Engineer: The binder covers a surface of UPF0102 protein ENL50_10965, from a Deltaproteobacteria bacterium, made up of a strand edge, the helix beside it and the end of the target chain.

The target sequence is: MFFKQKLGEKGEKLARGYLRKKGYRILEERYRTRFGELDLICREGKTIIFVEVRARKLEDGIKVEESIRDRKIEHLVKSAQVWLGRKRLKGFKLRFDLISVNFAIHPPELVHYPGWIQSHLDL

The starting minibinder, 93 residues long, is: MKKLRLVETEALKKGKGKNKEAISKLTFLDKKGNELEVEIKLTKKNGKESTDVKINAKEIKLSDKERKFIKKKAVKIADFLFPYLYLYFLDDQ

Computed backbone of the complex, before any changes:
Amino acid sequence: MFFKQKLGEKGEKLARGYLRKKGYRILEERYRTRFGELDLICREGKTIIFVEVRARKLEDGIKVEESIRDRKIEHLVKSAQVWLGRKRLKGFKLRFDLISVNFAIHPPELVHYPGWIQSHLDL
Amino acid sequence: MKKLRLVETEALKKGKGKNKEAISKLTFLDKKGNELEVEIKLTKKNGKESTDVKINAKEIKLSDKERKFIKKKAVKIADFLFPYLYLYFLDDQ
């Protein structure tokens, strides 16, 4: 059984490897703001991608990424804007992704949800 | 009534000197994959903010009621995604 902190570190390590293999450039890891911590910040071309990593060892196998509260999403977006403000970019595309890593499965199952926050912002 | 899925968000700084603009672009797709873009332009002139909202849709026909709804909702989405856009783009002189 992993401690919560060590499980998160392992999940982030797997996520970094996956993202690099997809051709994303990692810009920041564990970037702290007063609104929270951003797990990974990446770039693909002109798109800045903020990646939330959910590492779990779920005995029940329930998908929890759909239960994320609006408050968590708000904190992610506010933290992203802090980072973006410091970079003084003249233009960028913005994306928020979720990576879920399930360590109850061998090898660990990694699922990538591009544009995860966009699914909460439909018209 | 909707099923317009947000697929791309972009922010950019446009203009020079006292005529700077901060632009947000939200791109949506309908179920058939037709695009609808909402462009939200923020300007600051003599301490006064103004907002202009334009819908660009090639294959999607909208009633006046639908256009008003989309514009209002898109501004709320942009305010949520880019809460400091005004500060970051317009005051960077």

How do they meet?

Analyst: The binder's first strand pairs with the target backbone from Lys90 to Leu94. Its helix lies against target Val77, Gln81 and Leu121, and several of its side chains gather around target Leu123. These structures and all the outcomes are model predictions, so experiments might show something different.

Engineer: The first step is E8D+P83G. On the binder, Glu8 forms a salt bridge with target Lys93, and Pro83 rests against target Gln81. What happens?

Analyst: Predicted affinity rises, and this becomes the running best. Asp8 keeps the salt bridge, while the backbones of binder Gly83 and Phe80 now hydrogen-bond to target Gln81. Removing the proline ring frees a backbone NH and may let the helix settle closer, though neither mutation is tested alone.

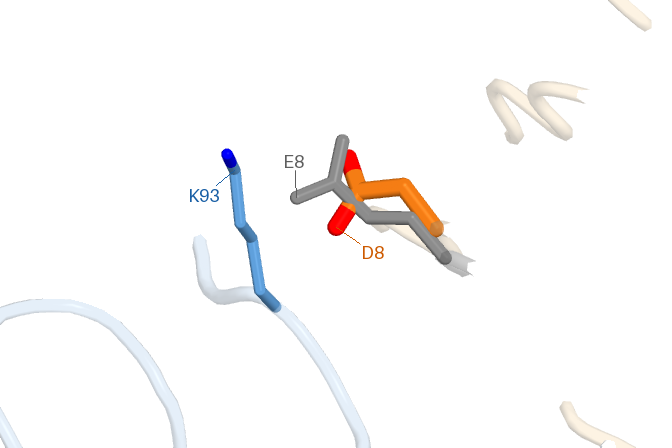
E8D beside target Lys93, with the old side chain gray, the new one orange and target residues blue. Throughout, dashed lines are the polar contacts of just the one model drawn; the discussion ignores those that don't recur across predictions.

Engineer: What about L81A+L85M? Binder Leu81 packs against target Leu94 and Leu121, and Leu85 against target Leu84 and Phe92.

Analyst: It ranks far lower, and no reliable binding arrangement emerges. Alanine probably leaves a hole among the target's hydrophobic side chains, although the methionine could contribute.

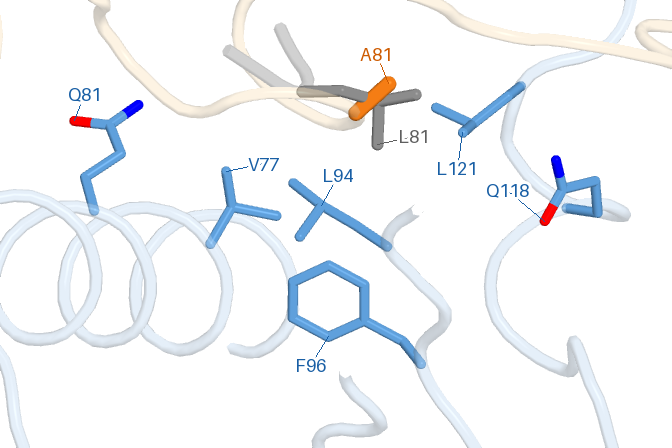
L81A among target Val77, Leu94, Phe96 and Leu121.

Engineer: L4W+D8W brings in tryptophans where binder Leu4 touches target Leu123 and Asp8 pairs with target Lys93.

Analyst: That is expected to hurt. Trp4 retains the packing and backbone hydrogen bond with target Leu123, but Trp8 finds no lasting partner. Losing the charge pair is a plausible cause.

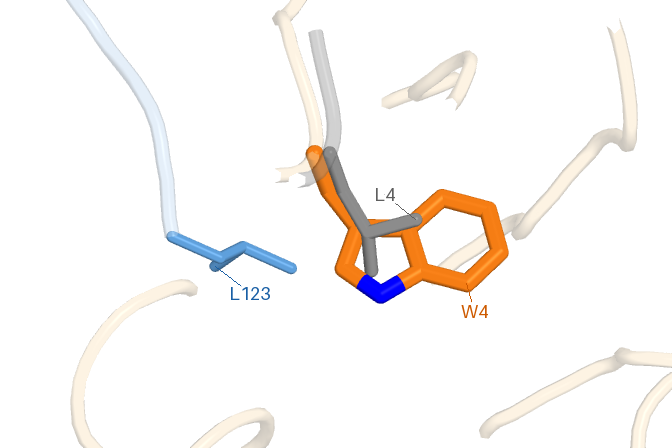
L4W next to target Leu123.

Engineer: And G83T+Y84S? Binder Gly83 bonds to target Gln81 through its backbone, and Tyr84 lies against target Phe35, Gln81 and Val82.

Analyst: Predicted affinity falls. Thr83 presses on target Gln81 without the backbone bond. Ser84 hydrogen-bonds to that glutamine but reaches neither of the tyrosine's other partners. Crowding at position 83 or the lost ring could be responsible.

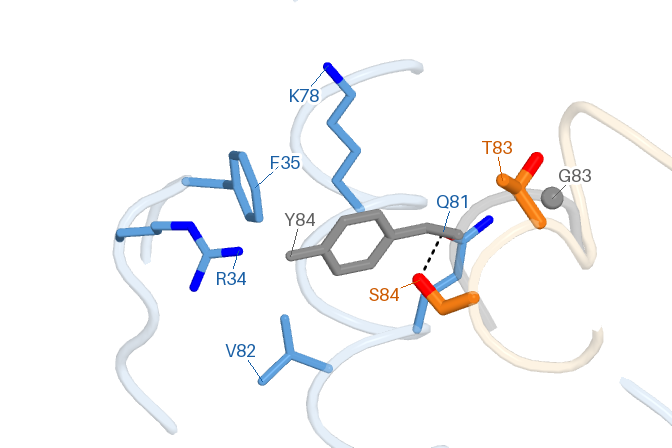
Y84S and G83T near target Phe35, Gln81 and Val82.

Engineer: In F80L+L85W, binder Phe80 gives up a ring that spans target Ile73, Val77 and Leu121, while Leu85 grows beside target Leu84 and Phe92.

Analyst: The pair is computed to be unfavorable. Trp85 keeps the leucine's contacts, but Leu80 packs only against target Leu121. It seems too small to cover the hydrophobic face of the target helix.

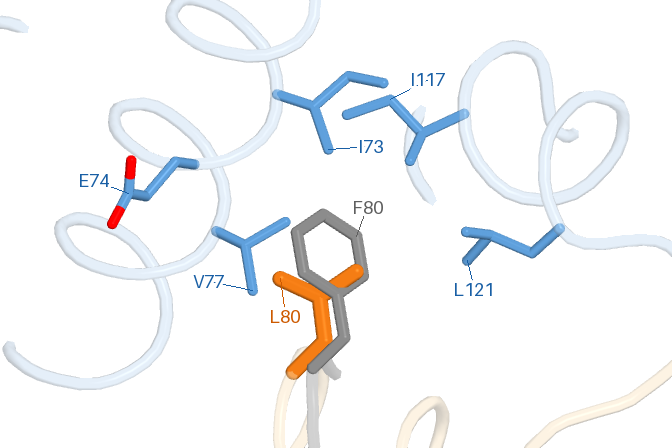
F80L with target Ile73, Val77 and Leu121.

Engineer: How does R5N+L85H fare? Binder Arg5 only grazes target Asp122, and Leu85 has its contacts with target Leu84 and Phe92.

Analyst: It ranks about level, so the running best stands. Asn5 gains a hydrogen bond to target Asp122, while His85 has no persistent target contact. Either the effects cancel or Leu85 matters little, which would point toward L81A in the earlier pair.

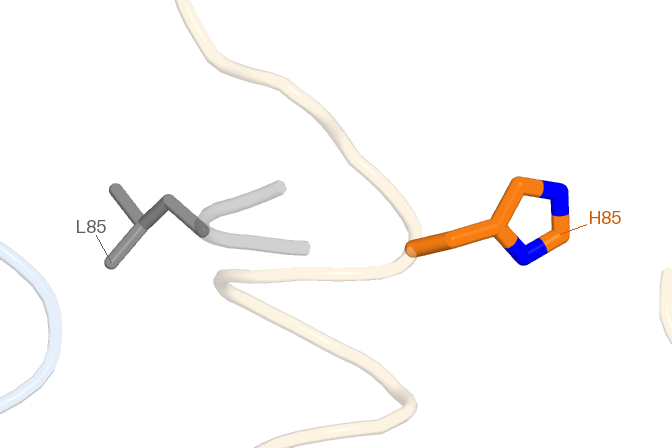
L85H, with the old binder overlaid on the new pose and no target residue near enough to draw.

Engineer: Take K13A+F80Y. Binder Lys13 packs on target Lys90 and pairs with its backbone, and Phe80 touches target Ile73, Val77 and Leu121.

Analyst: This one ranks lower. Ala13 keeps the backbone bond but loses the packing, and Tyr80 no longer touches target Ile73. A hydroxyl may suit that nonpolar patch poorly, though the alanine could also carry a cost.

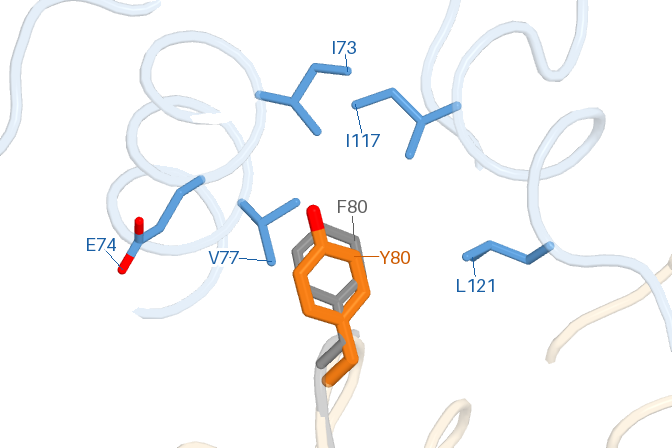
F80Y facing target Ile73, Val77 and Leu121.

Engineer: With K3Q+F28Y, the mutations fall on binder Lys3, salt-bridged to target Asp122, and Phe28, which sits against target Leu123.

Analyst: Predicted affinity is essentially unchanged. Gln3 loses the bridge and merely brushes target Leu123, while Tyr28 packs against both Asp122 and Leu123. The bridge may be dispensable, or the added packing may compensate.

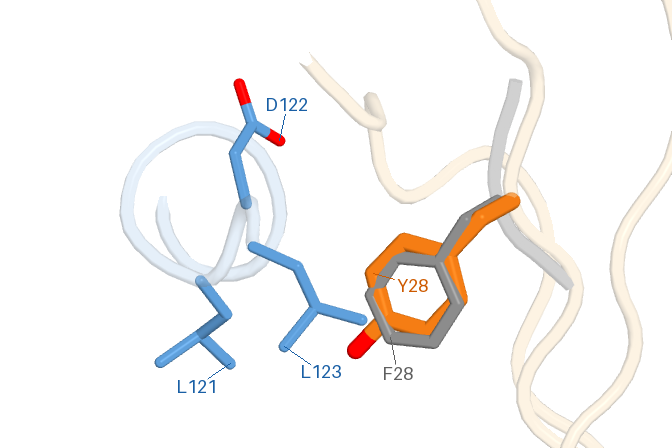
F28Y beside target Leu121, Asp122 and Leu123.

Engineer: What of L6M+Y84N? Binder Leu6 contacts target Gln118 and Leu121, and Tyr84 contacts target Phe35, Gln81 and Val82.

Analyst: The ranking hardly moves. Met6, also flexible and nonpolar, keeps the leucine's partners. Asn84 gives up target Phe35 and Val82 but hydrogen-bonds to Gln81 through its side chain. The ring therefore looks replaceable, casting more suspicion on G83T in the step with serine.

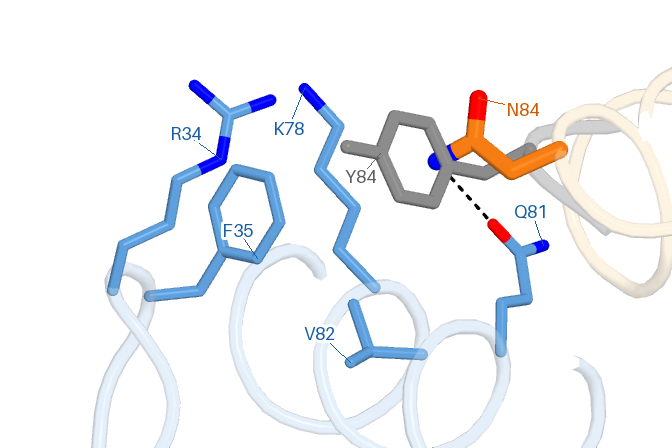
Y84N near target Phe35, Gln81 and Val82.

Engineer: L6Y+F80I alters two binder residues that share target Leu121. Leu6 also touches target Gln118, and Phe80 target Ile73 and Val77.

Analyst: Predicted affinity falls sharply. Tyr6 keeps its packing and adds a backbone bond to target Asp122, but Ile80 loses all the phenylalanine's packing. Binder Thr9 also loses hydrogen bonds to target Leu94 and Gln118. Isoleucine probably cannot reach across the patch, and the bulky tyrosine may disturb the strand.

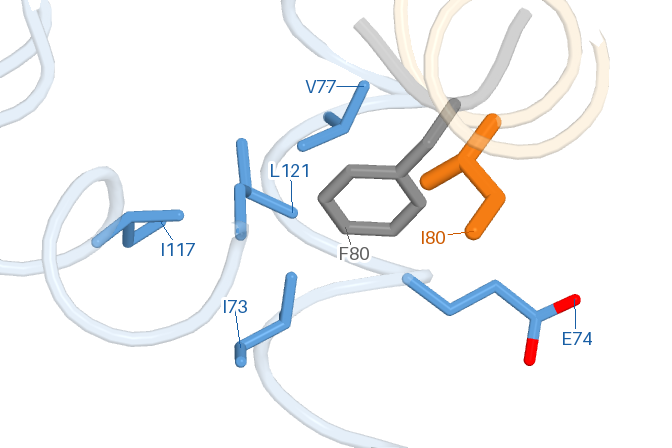
F80I with target Ile73, Val77 and Leu121.

Engineer: Next is A74L+G83V. Binder Ala74 is just within reach of target Leu123, and Gly83 has its backbone bond to target Gln81.

Analyst: It is computed to be strongly unfavorable, with no dependable model of the complex. Valine branches close to the backbone, like threonine, and may obstruct target Gln81. The larger Leu74 could cause crowding too.

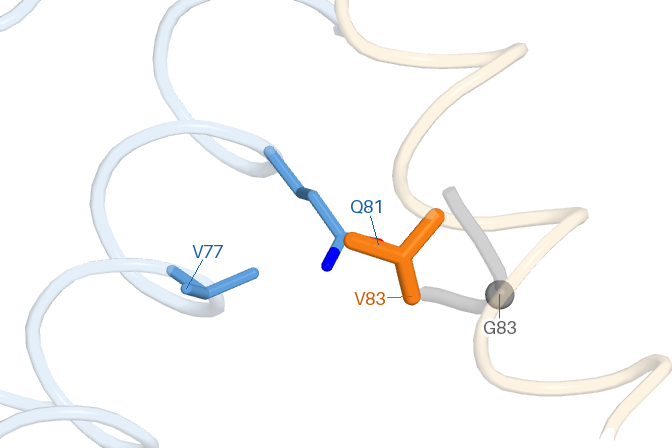
G83V overlaid on the earlier design's pose, near target Val77 and Gln81.

Engineer: And L4D+L6N? Binder Leu4 lies against target Leu123, and Leu6 against target Gln118 and Leu121.

Analyst: That is expected to hurt badly, and the binder's placement becomes uncertain. Polar groups probably make poor partners for the target's leucines, and Asp4 may also be repelled by target Asp122.

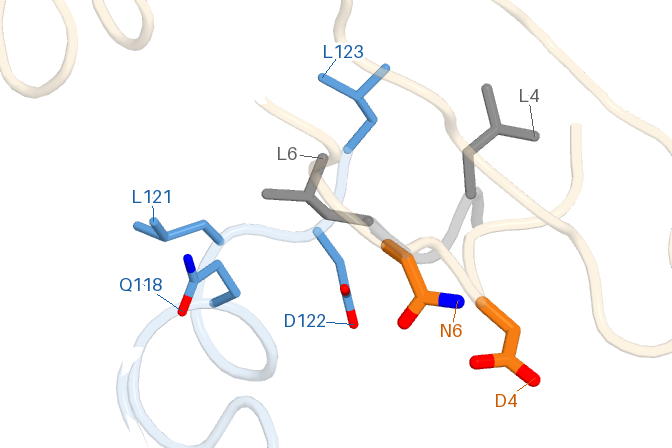
L6N and L4D overlaid on the earlier design's pose, beside target Gln118, Leu121, Asp122 and Leu123.

Engineer: Consider F82L+Q93D. Binder Phe82 packs against target Phe92 and Leu94, while binder Gln93, at the chain's end, has no regular contact.

Analyst: It ranks higher and is carried forward as the running best. Leu82 keeps the same partners, and binder Thr9 now packs against target Leu94, though it loses hydrogen bonds to that residue and Gln118. The smaller leucine may let the strands fit better. Asp93 makes no steady contact, but a charge effect cannot be excluded.

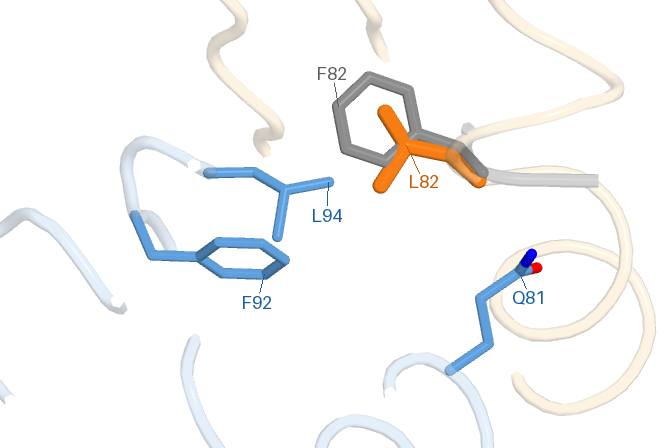
F82L with target Gln81, Phe92 and Leu94.

Engineer: What does K2M+L81S do? Binder Lys2 skims target Leu123, and Leu81 now nestles against target Phe96 and Leu121.

Analyst: Predicted affinity falls steeply, leaving no trustworthy pose. Since Lys2 is peripheral, the likelier cause is a small polar serine in a hydrophobic pocket.

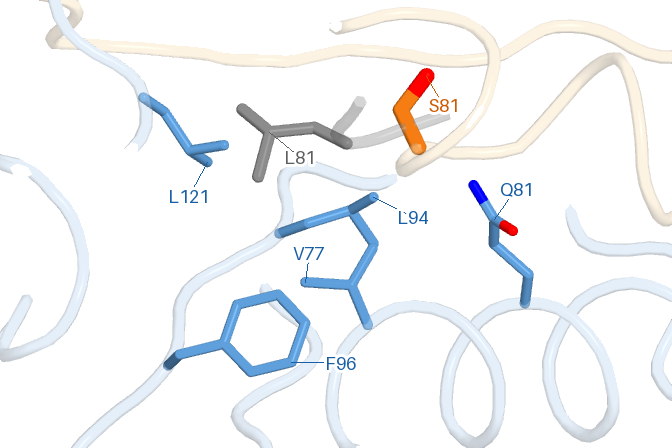
L81S among target Val77, Leu94, Phe96 and Leu121.

Engineer: I77F+L81I keeps both positions hydrophobic. Binder Ile77 touches target Leu121, and Leu81 touches that residue and target Phe96.

Analyst: The design ranks much lower, without a convincing bound structure. Shape seems to matter here as well as hydrophobicity: phenylalanine may overfill the space, or isoleucine may branch in the wrong place.

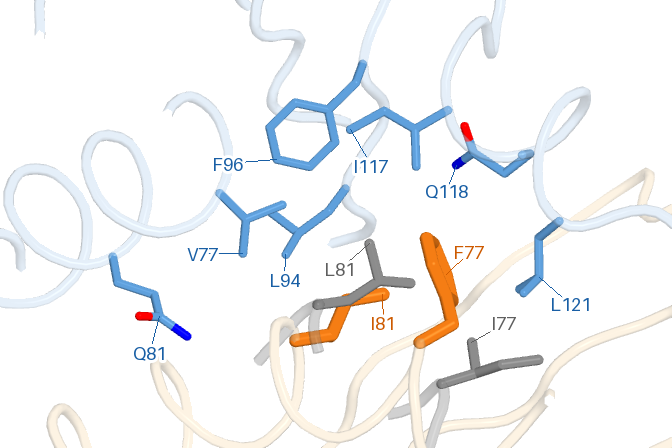
L81I and I77F near target Val77, Phe96, Ile117 and Leu121.

Engineer: How about L6E+E10D? Binder Leu6 sits on target Gln118 and Leu121, and Glu10 lies along target Lys93.

Analyst: The result is computed to be very unfavorable, and the complex cannot be modelled with confidence. Glutamate likely pays to bury its charge against target Leu121, consistent with the step containing Asn6. Aspartate may also weaken the strand.

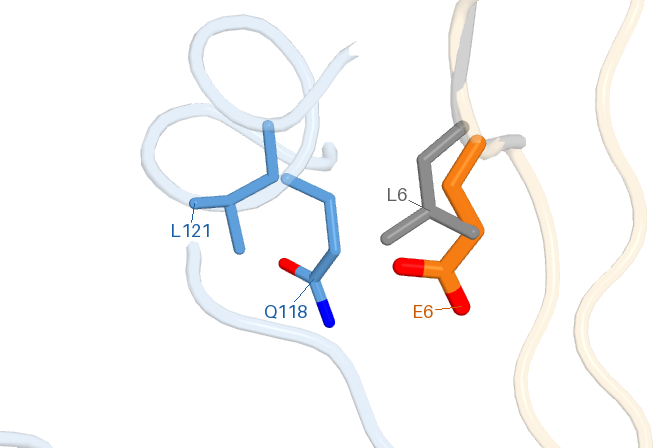
L6E overlaid on the earlier design's pose, beside target Gln118 and Leu121.

Engineer: Now K13L+F89L. Binder Lys13 hydrogen-bonds to the backbone of target Leu89 and Lys90, while Phe89 has no stable contact.

Analyst: It is expected to make little difference, and the running best stays. Leu13 keeps the backbone pairing with target Lys90 and packs against it, and binder Leu89 remains unengaged. Position 13 apparently needs no charge. Binder Phe80 loses target Ile73 here, so that contact alone may not be decisive.

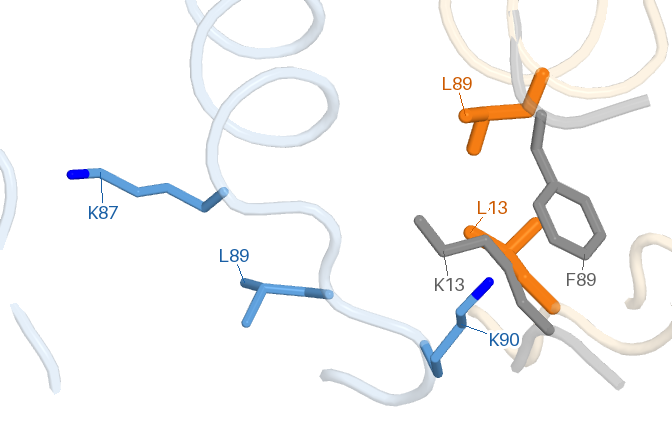
K13L and F89L with target Lys87, Leu89 and Lys90.

Engineer: E10K+K13R replaces binder Glu10, beside target Lys93, and Lys13, bonded to target Leu89 and Lys90.

Analyst: Predicted affinity falls. Lys10 still packs on target Lys93, and Arg13 keeps the backbone bond to Lys90 but comes close to target Arg88. Both place positive charge beside positive charge, so repulsion is a reasonable inference. Binder Gly83 and Tyr84 also lose their bonds to target Gln81.

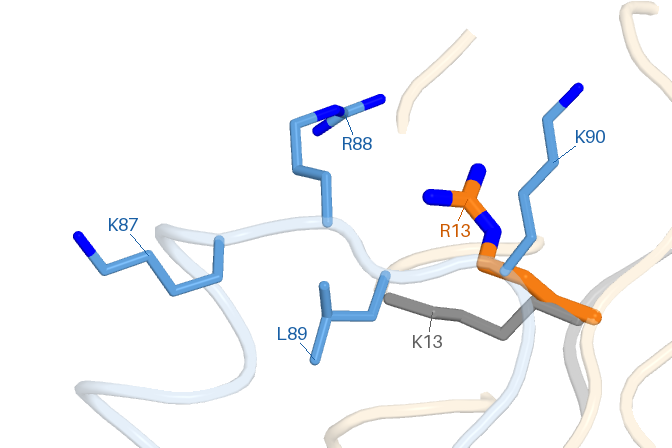
K13R near target Lys87, Arg88, Leu89 and Lys90.

Engineer: And K3Y+G83H? Binder Lys3 pairs with target Asp122, and the Gly83 backbone with target Gln81.

Analyst: It ranks far lower, and no binding mode is credible. Because losing Lys3 is tolerated in the step with Gln3, a histidine crowding target Gln81 is the stronger suspect.

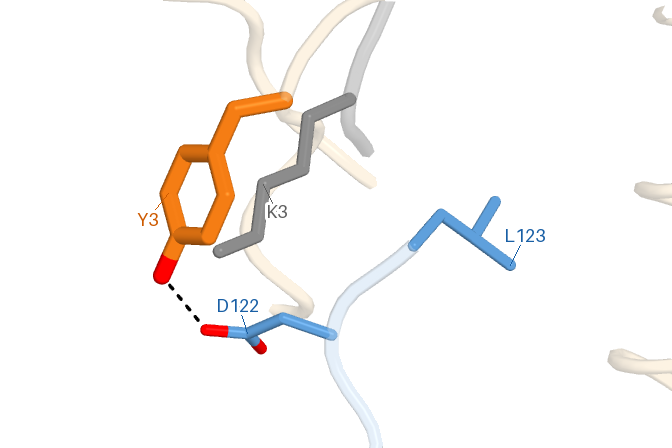
K3Y beside target Asp122 and Leu123.

Engineer: Which design comes out best overall?

Analyst: The one carrying E8D+P83G and F82L+Q93D. It ranks far above the start, with a confidently predicted interface.

Its sequence is: MKKLRLVDTEALKKGKGKNKEAISKLTFLDKKGNELEVEIKLTKKNGKESTDVKINAKEIKLSDKERKFIKKKAVKIADFLLGYLYLYFLDDD

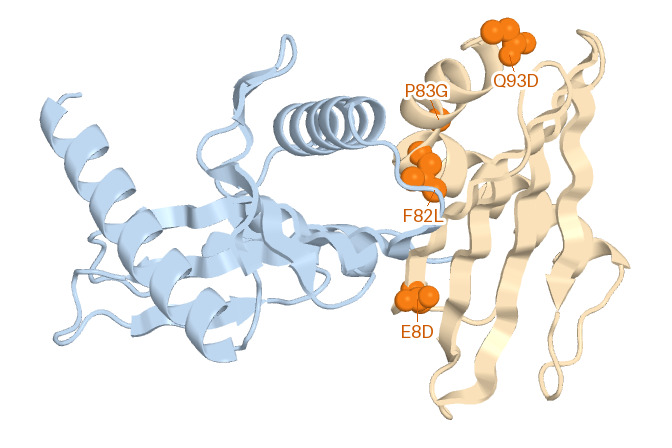
The final complex, with the target pale blue, the binder pale orange and side chains that differ from the start as orange spheres.

Engineer: So what does this target want from a binder?

Analyst: With the caution that every mutation comes paired, the predictions favor a strand joined to a closely fitted hydrophobic patch. Binder Thr9, Ala11 and Lys13 pair their backbones with target Leu94, Phe92 and Lys90. Acidic side chains at binder positions 8 and 10 suit target Lys93, and added positive charge along that strand is best avoided.

Around target Leu121, the favored binder residues are leucine or methionine at 6, isoleucine at 77, phenylalanine at 80 and leucine at 81. Binder Leu4 covers target Leu123, and Leu82 fits against target Phe92 and Leu94. Glycine at binder position 83 appears to leave room for target Gln81 to reach the helix backbone.

Binder positions 3, 13, 84 and 85 tolerate some substitutions. The predictions argue against polar side chains at 6 or 81, reshaping 80 or 81, and adding bulk at 83.